# Fitting a nanobody to a Neisseriaceae cupin domain

A glutamate stands out at this site on a cupin domain protein from Neisseriaceae, offering hydrogen bonds from a strand amid hydrophobic side chains and histidines.

Target sequence: MKNIKIQLFAILISLSAAAAPAAETAQGTGKVFEGENYTVIRETLPKGKEIPRHNHPGHTLLVTQTKGRSVFLFDGGKRQELRPGSVLKADGSEYVAIKITADSEFVIVLVKDGAR

Starting nanobody: EVQLVESGGGVVQPGRSLRLSCAASGFTISRYAMHWVRQAPGKGLEWIGNIDVLGTINYNPSLKSLVTISRDDSTNTLYLQMNSLRAEDTAIYYCARDYASIGGGYGNPEYLEYWGKGTLVTVSS

The two are predicted to dock like this:
């Protein structure tokens, strides 16, 4: 007959194996992380490429330019030039187009707007 | 290596429906924006629609009532459902991966870098 002490020991071993995962890193392009309410994307685009007018309704757009130079074009003639170190925040419901004026790298985070 | 293989084309009668598949290998399809494009005989490329990295689907307004795009992440496959097919829907249908991971190019195939070889759909009585 197996005793209760053996079963309790096995339960404790199972609980210790449920530790939270460590921090993660990513090196590739495209969608590199996806959580319940956020998406993280790495973009690498050569000079002269454009991302045509688009939007992301229901999200906040956060962009960190890490290399190169780009121009973000919004409706109404508004524009923002980004260079290494620039951080852009925009309402995802707004339409944006992007022109790459030097070979560029970005980290883009899309955050779902608050529920309720 | 990145590969896209379209299938499901063939000869179909007007008014029928057809579902095309695009099997992707060498990358995870849900990490990128994916597009469907077609080329009718003697015509230029016509953008059909996309699904972006958020799962948002956009259609060419002239085709929106005829098509449905979907993605099955478990099989790494993109789909195009076409309904009420007409003779003018005869074309080679391509799937393609967007050059940019975000901000799909509405109606601009120039921003698509990896293309399949296409699948022919012929709508004929």
């Amino acid at each position: 007959m197996k005793n209760i002490k053996i079963q309790l020991f096995a339960i404790l071993i199972s609980l210790s194996a449920a530790a939270a995962p460590a921090a993660e890193t990513a090196q590739g392009t495209g969608k590199v992380f996806e959580g319940e309410n956020y998406t993280v994307i790495r973009e690498t685009l050569p000079k002269g490429k454009e991302i045509p007018r688009h939007n992301h309704p229901g999200h906040t757009l956060l962009v960190t330019q890490t290399k190169g130079r780009s121009v973000f074009l919004f409706d109404g003639g508004k524009r923002q030039e980004l260079r290494p170190g620039s951080v852009l925040k925009a309402d995802g419901s707004e339409y944006v187009a992007i022109k790459i004026t030097a070979d560029s790298e970005f980290v883009i985070v899309l955050v779902k707007d608050g529920a309720r | 290596e990145v590969q896209l293989v379209e299938s499901g084309g063939g000869v179909v009668q007007p008014g029928r429906s057809l579902r095309l598949s695009c099997a992707a290998s060498g990358f995870t399809i849900s990490r990128y924006a994916m597009h469907w494009v077609r080329q009718a005989p003697g015509k230029g490329l016509e953008w059909i629609g996309n699904i972006d990295v958020l799962g948002t689907i956009n259609y060419n307004p002239s085709l929106k009532s005829l098509v449905t795009i979907s993605r099955d992440d478990s099989t790494n496959t993109l789909y195009l459902q076409m309904n009420s097919l007409r003779a003018e829907d005869t074309a080679i249908y391509y799937c393609a991966r967007d050059y940019a991971s975000i901000g799909g190019g509405y109606g601009n195939p120039e921003y698509l870098e990896y293309w399949g070889k296409g699948t022919l759909v012929t709508v004929s009585s």

All structures and binding outcomes here are computational estimates, and none has been measured. Residues are numbered sequentially along each chain, without an antibody numbering scheme.

That glutamate is the target's E43. In the starting nanobody, which serves as the first lead, CDR3 residues S101 and I102 hydrogen-bond to it. CDR1 lies along target T29 to K31, and CDR2 reaches target T39, I41, H59 and L110.

## The loops around target E43

What comes of R31Y/V53Q/S101N, given that binder R31 hydrogen-bonds to the backbone of target T29 and K31, V53 rests on target I41, and S101 bonds to target E43?

Predicted affinity decreases sharply. The variant cannot be placed reliably on the target, so its contacts are unknown. Disturbing all three loops at once may be too much, but no single change can be blamed.

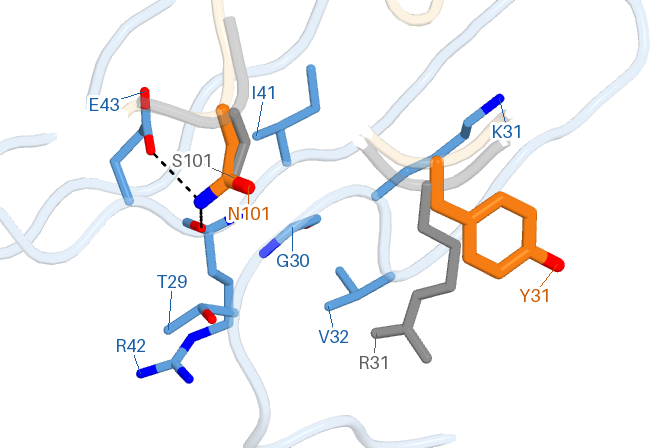
S101N and R31Y near target T29, K31 and E43, with old side chains in gray, new ones in orange and target residues in blue. Throughout, dashed lines are the polar contacts of just the one model drawn; a bond that most other predictions lack is treated as absent in the text.

How does D52E/Y111H fare, when binder D52 has no lasting contact and Y111 lies against target E50 and P52?

Computed binding stays about level, and the starting design remains the current lead. E52 only grazes target H56, while H111 keeps the contact with target P52, which suggests that a smaller ring can serve there.

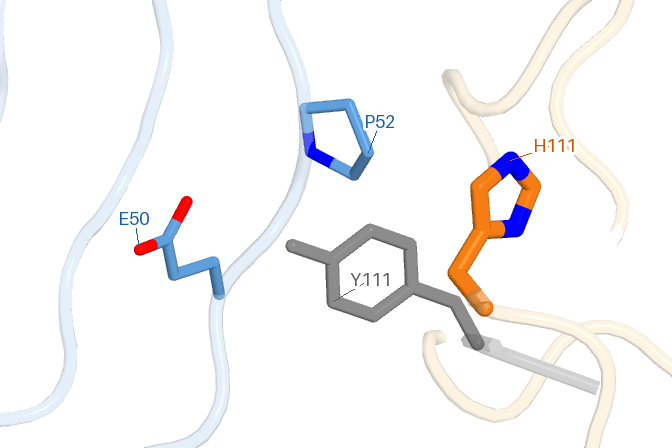
Y111H beside target E50 and P52.

Binder L54 touches target T39, H59 and L110, and binder I102 sits among target I41, E43, H56, I108 and L110. What does L54T/I102H do?

Predicted affinity increases, making this variant the current lead. T54 retains only target H59. H102 gives up target L110 but adds packing against I51 and H54, along with side-chain hydrogen bonds to E43 and H54. A ring that can both pack and hydrogen-bond plausibly suits this partly polar surface, although the two changes are not tested separately.

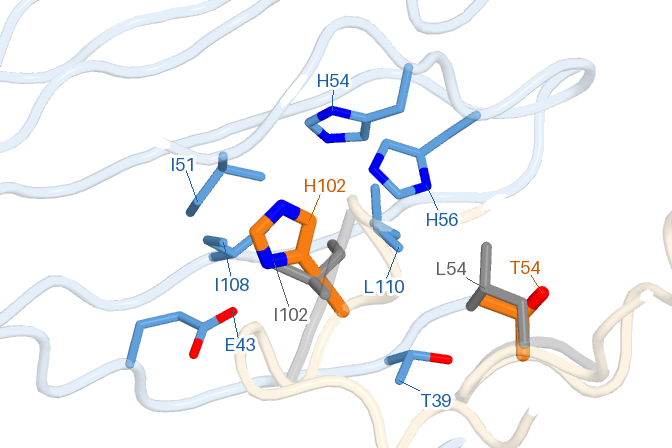
I102H and L54T with target T39, E43, I51, H54, H56, I108 and L110.

What about A33G/V53I, where binder A33 has no stable contact and V53 leans on target K31 and I41?

The pair is disfavored by the calculation and dropped. I53 touches the same residues as valine did, but the nanobody shifts, separating its A100 from target I51 and its H102 from target I41 while forming other contacts. Glycine may loosen the base of CDR1, though either change could cause the shift.

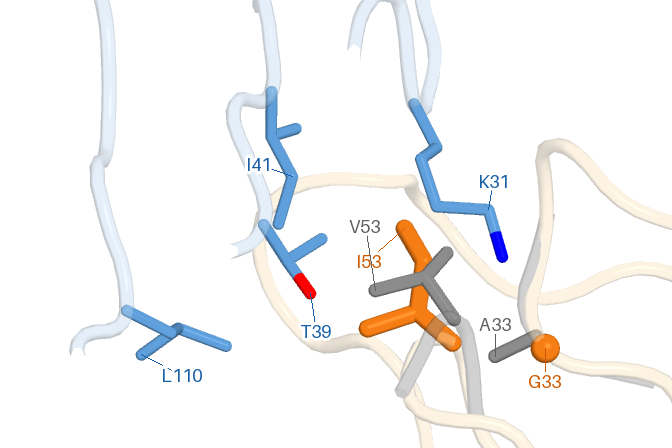
V53I and A33G with target K31, T39, I41 and L110.

Binder V53 meets target K31 and I41, T54 meets target H59, and S101 hydrogen-bonds to target G30 and E43. What follows from V53I/T54L/S101L?

Computed binding goes up, and all three changes pass into the current lead. L101 gives up serine's side-chain hydrogen bonds but keeps the backbone bond to target E43, and it nestles against target L45, I51, I98, F106 and I108. The restored L54 regains target T39 and L110, while I53 keeps valine's partners. Burying leucine in a hydrophobic pocket is a likely contributor, but the credit cannot be divided.

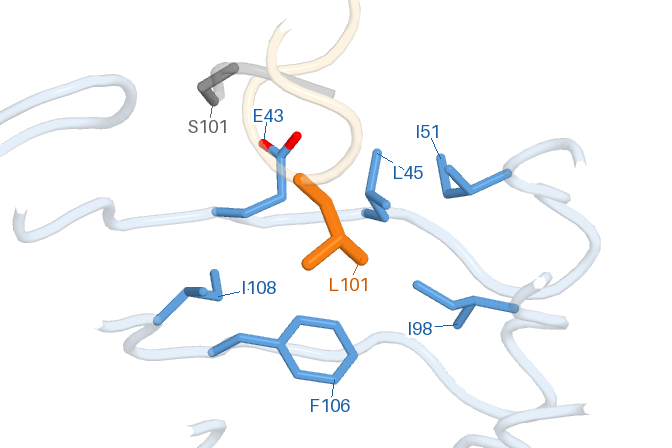
S101L among target E43, L45, I51, I98, F106 and I108, with the old binder laid onto the new pose.

## CDR3, its surroundings and the target's histidine loop

What is the effect of S30A/H102L/Y106D? Binder S30 skims target K31, H102 lies against target I51, P52 and H54, and Y106 touches target P57 while pairing backbones with N55.

The result is a large predicted loss. A30 still skims target K31, but L102 only brushes target H54 and H56, and D106 has no lasting partner. Binder L101 also loses target I51 and F106. Removing two rings from CDR3 may unseat the loop.

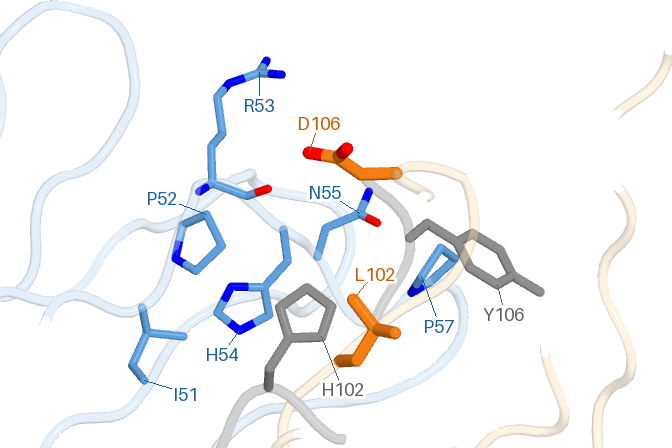
H102L and Y106D with target I51, P52, H54, N55 and P57.

Neither binder T56 in CDR2 nor E110 in CDR3 makes a persistent contact with the target. How does T56I/E110G turn out?

Computed binding goes down steeply, so the current lead stands. Neither new residue engages the target. Binder S30 gains a hydrogen bond to target K31 and binder R31 loses one to target Q27, an exchange that does not explain so large an effect.

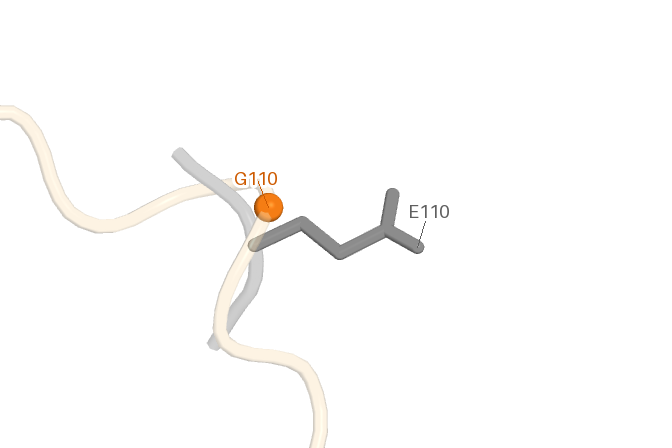
E110G, with the old binder laid onto the new pose and no target residue close enough to draw.

What happens with H102I/N108F, where binder H102 contacts target I51, P52 and H54, and binder N108 has no regular partner?

Predicted affinity decreases. F108 reaches target P52, but I102 makes only glancing contacts, and binder L101 slips from target I98 and F106. Together with the earlier variants at 102, this suggests that histidine fits better than an aliphatic side chain, though each comparison includes other changes.

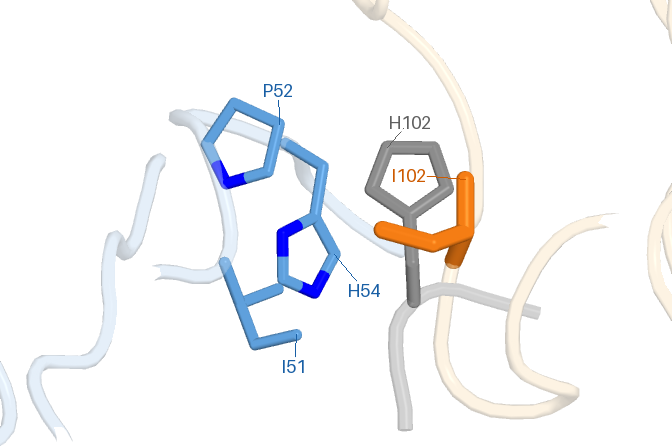
H102I beside target I51, P52 and H54.

## CDR1, CDR2 and the target's strands

Binder Y32 hydrogen-bonds to target T29 and lies over T29 and G30, whereas binder G55 has no stable contact. How does Y32N/G55T compare?

It is strongly disfavored by the calculation. Neither new residue holds on to the target, the pose moves, and binder R31 loses its bonds to the backbone of target Q27 and K31. New CDR3 contacts do not compensate. Asparagine is probably too short to replace tyrosine, and threonine may also strain the CDR2 turn.

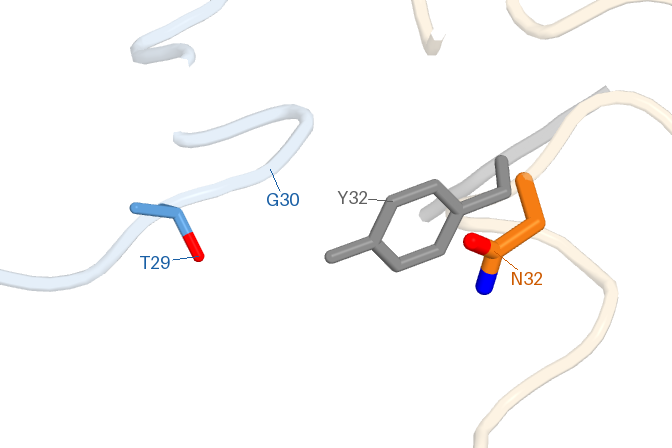
Y32N beside target T29 and G30.

And what of Y32F/I53Q/Y111I, with binder Y32 on target T29 and G30, I53 on target K31 and I41, and Y111 on target P52?

A large predicted loss follows, with no dependable pose to inspect. Phenylalanine lacks tyrosine's hydrogen-bonding hydroxyl, and glutamine would bring a polar group toward target I41. Both variants carrying Q53 fail to settle on the target, which casts suspicion on it without isolating it.

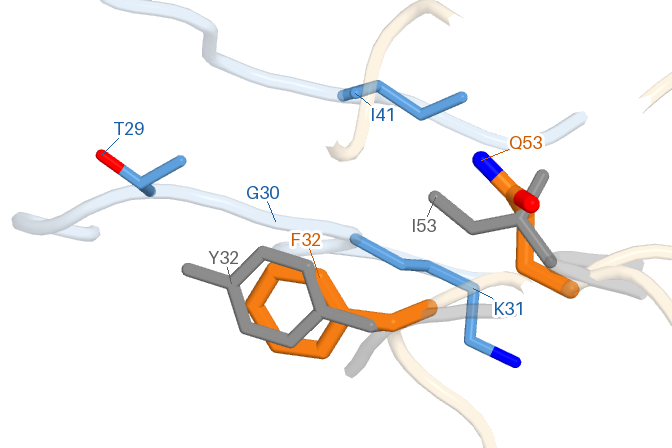
I53Q and Y32F with target T29, G30, K31 and I41.

What does T56I do alone, at a binder position with no lasting target contact?

It makes a far poorer predicted binder. I56 stays off the target too, and a new contact between binder A100 and target G30 offers no explanation. Threonine may help shape CDR2. Whatever the cause, this change could account for the earlier T56I/E110G result.

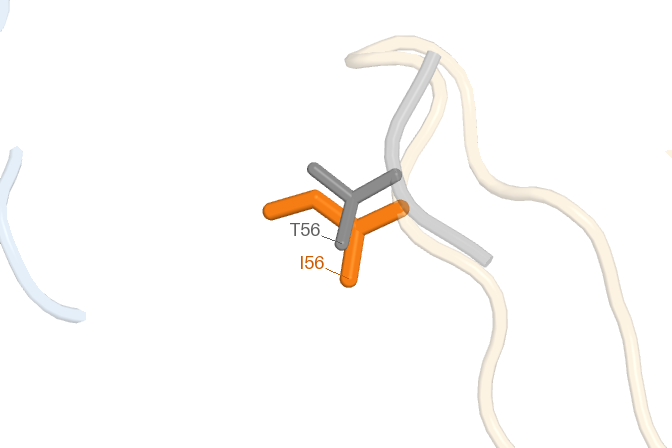
T56I, with no target residue near enough to show.

Binder L54 covers target T39, H59 and L110, binder L101 fills the pocket beside target E43, and binder N108 has no firm contact. Where does L54Q/L101E/N108H lead?

Predicted affinity decreases greatly, and no reliable pose emerges. In the earlier pose, E101 would bury a negative charge among hydrophobic residues and next to another glutamate. That is a plausible cause, although losing leucine at 54 may add to it.

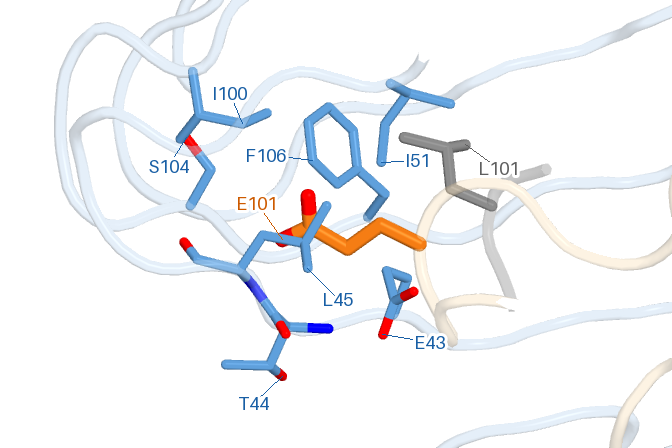
L101E near target E43, L45, I51 and F106, with the variant laid onto the earlier design's pose.

## The flanks of CDR1 and CDR3

How does A33G fare by itself, given that binder A33 has no persistent contact with the target?

Computed binding goes down. G33 makes no contact either, while binder R31 loses its bond to target Q27 and binder L101 gains a backbone bond to target H54. The alanine methyl may help support CDR1, which would also fit the A33G/V53I result.

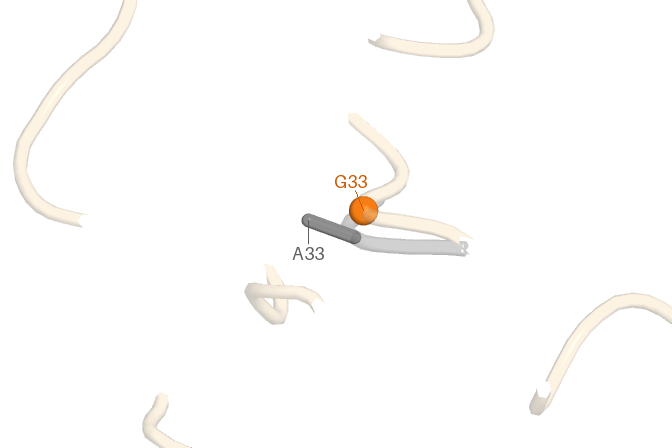
A33G, with no target residue close enough to draw.

What if that change is paired with one at binder I29, also without a stable target contact, as I29F/A33G?

The calculation disfavors the pair heavily. Both positions remain off the target, yet binder R31 loses a bond to the backbone of target K31, and binder L101 parts from target I51. Altered packing within CDR1 may be spreading to the interface.

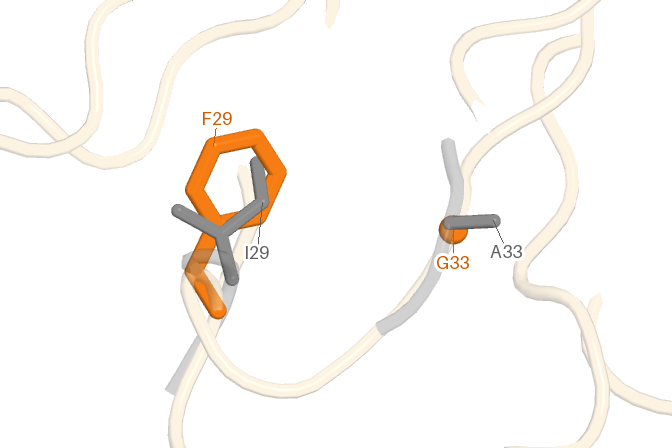
I29F and A33G, with no target residue in drawing range.

What does I29F do alone, replacing that non-contacting isoleucine while binder A33 stays?

It brings a predicted loss, smaller than that of the pair. F29 does not engage the target, and the same contacts with target K31 and I51 disappear. The bulkier ring probably disturbs the loop's support, with A33G adding a cost of its own in the pair.

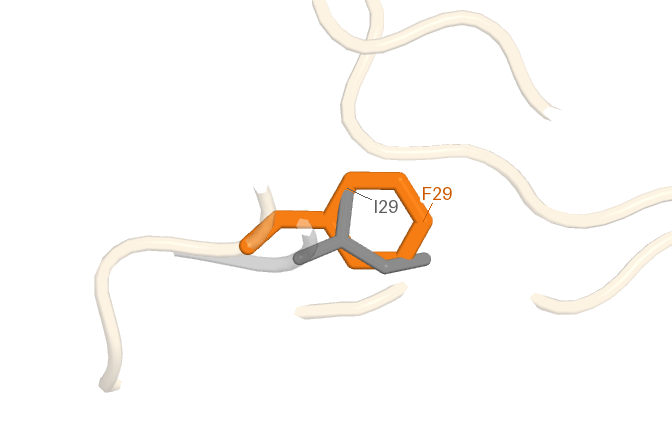
I29F, with no target residue near enough to show.

How does E110G behave alone, removing a binder glutamate that has no regular target partner?

Predicted affinity increases, and the variant becomes the current lead. G110 makes no lasting contact, but the backbone of binder S30 regains its hydrogen bond to target K31. That bond also appears with T56I/E110G, so it cannot be the whole explanation. Removing a charge or freeing the CDR3 backbone may help, a benefit apparently masked by T56I.

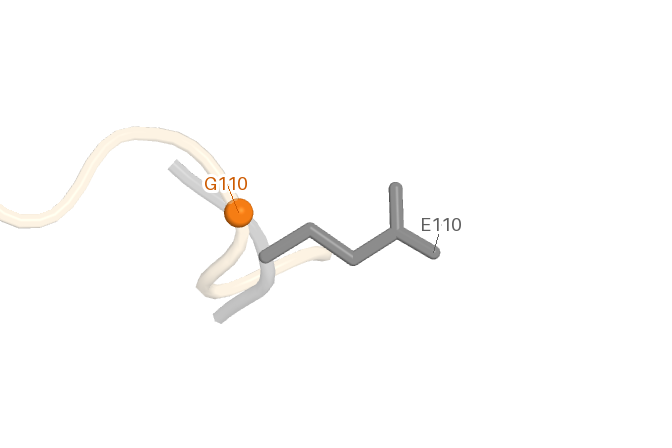
E110G, with no target residue close enough to draw.

What about P109V next door, where the binder's proline likewise has no stable target contact?

This variant is a poorer predicted binder and is set aside. V109 stays off the target, and an added contact between binder R31 and target G30 does not explain the result. Proline's rigidity may help hold CDR3 in shape.

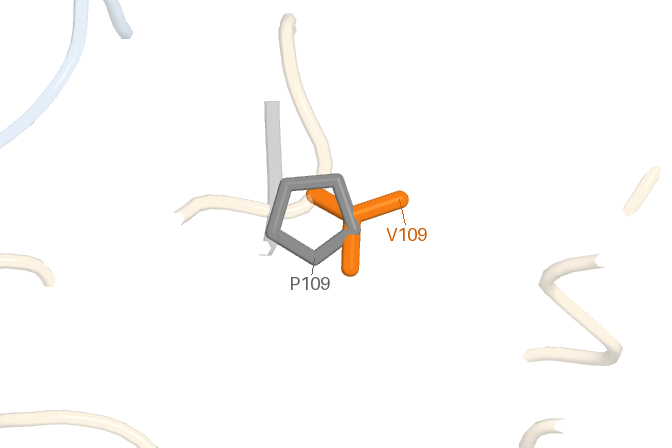
P109V, with no target residue in drawing range.

## The whole interface

The best design carries V53I/S101L/I102H/E110G, with position 54 back at its original leucine. It is a far better predicted binder than the starting nanobody, and its interface is modelled with moderate confidence.

Final sequence: EVQLVESGGGVVQPGRSLRLSCAASGFTISRYAMHWVRQAPGKGLEWIGNIDILGTINYNPSLKSLVTISRDDSTNTLYLQMNSLRAEDTAIYYCARDYALHGGGYGNPGYLEYWGKGTLVTVSS

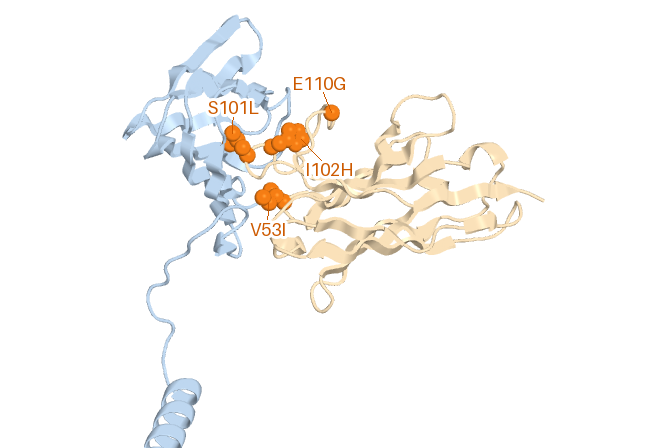
The whole final complex, with the target in pale blue, the binder in pale orange and side chains that differ from the start as orange spheres.

What does this target want from a binder?

The predictions favor a CDR3 that hydrogen-bonds to target E43 through its backbone at 100 and 101 while placing a leucine at 101 against target L45, I51, I98, F106 and I108. Beside it, they favor histidine at 102 against target I51, P52 and H54. In CDR1, binder R31 and Y32 supply hydrogen bonds along target Q27 to K31. In CDR2, aliphatic side chains at 53 and 54 cover target I41, T39, H59 and L110, though threonine at 54 also appears in a favored variant. These preferences are inferred from changes made in combination.

Single changes show that binder positions off the interface matter too: the calculation prefers I29, A33, T56, P109 and G110 to the alternatives tried. It argues against adding bulk at 29, glycine at 33 or isoleucine at 56, and, less directly, against a charge at 101, glutamine at 53 or the loss of the rings at 32, 102 and 106.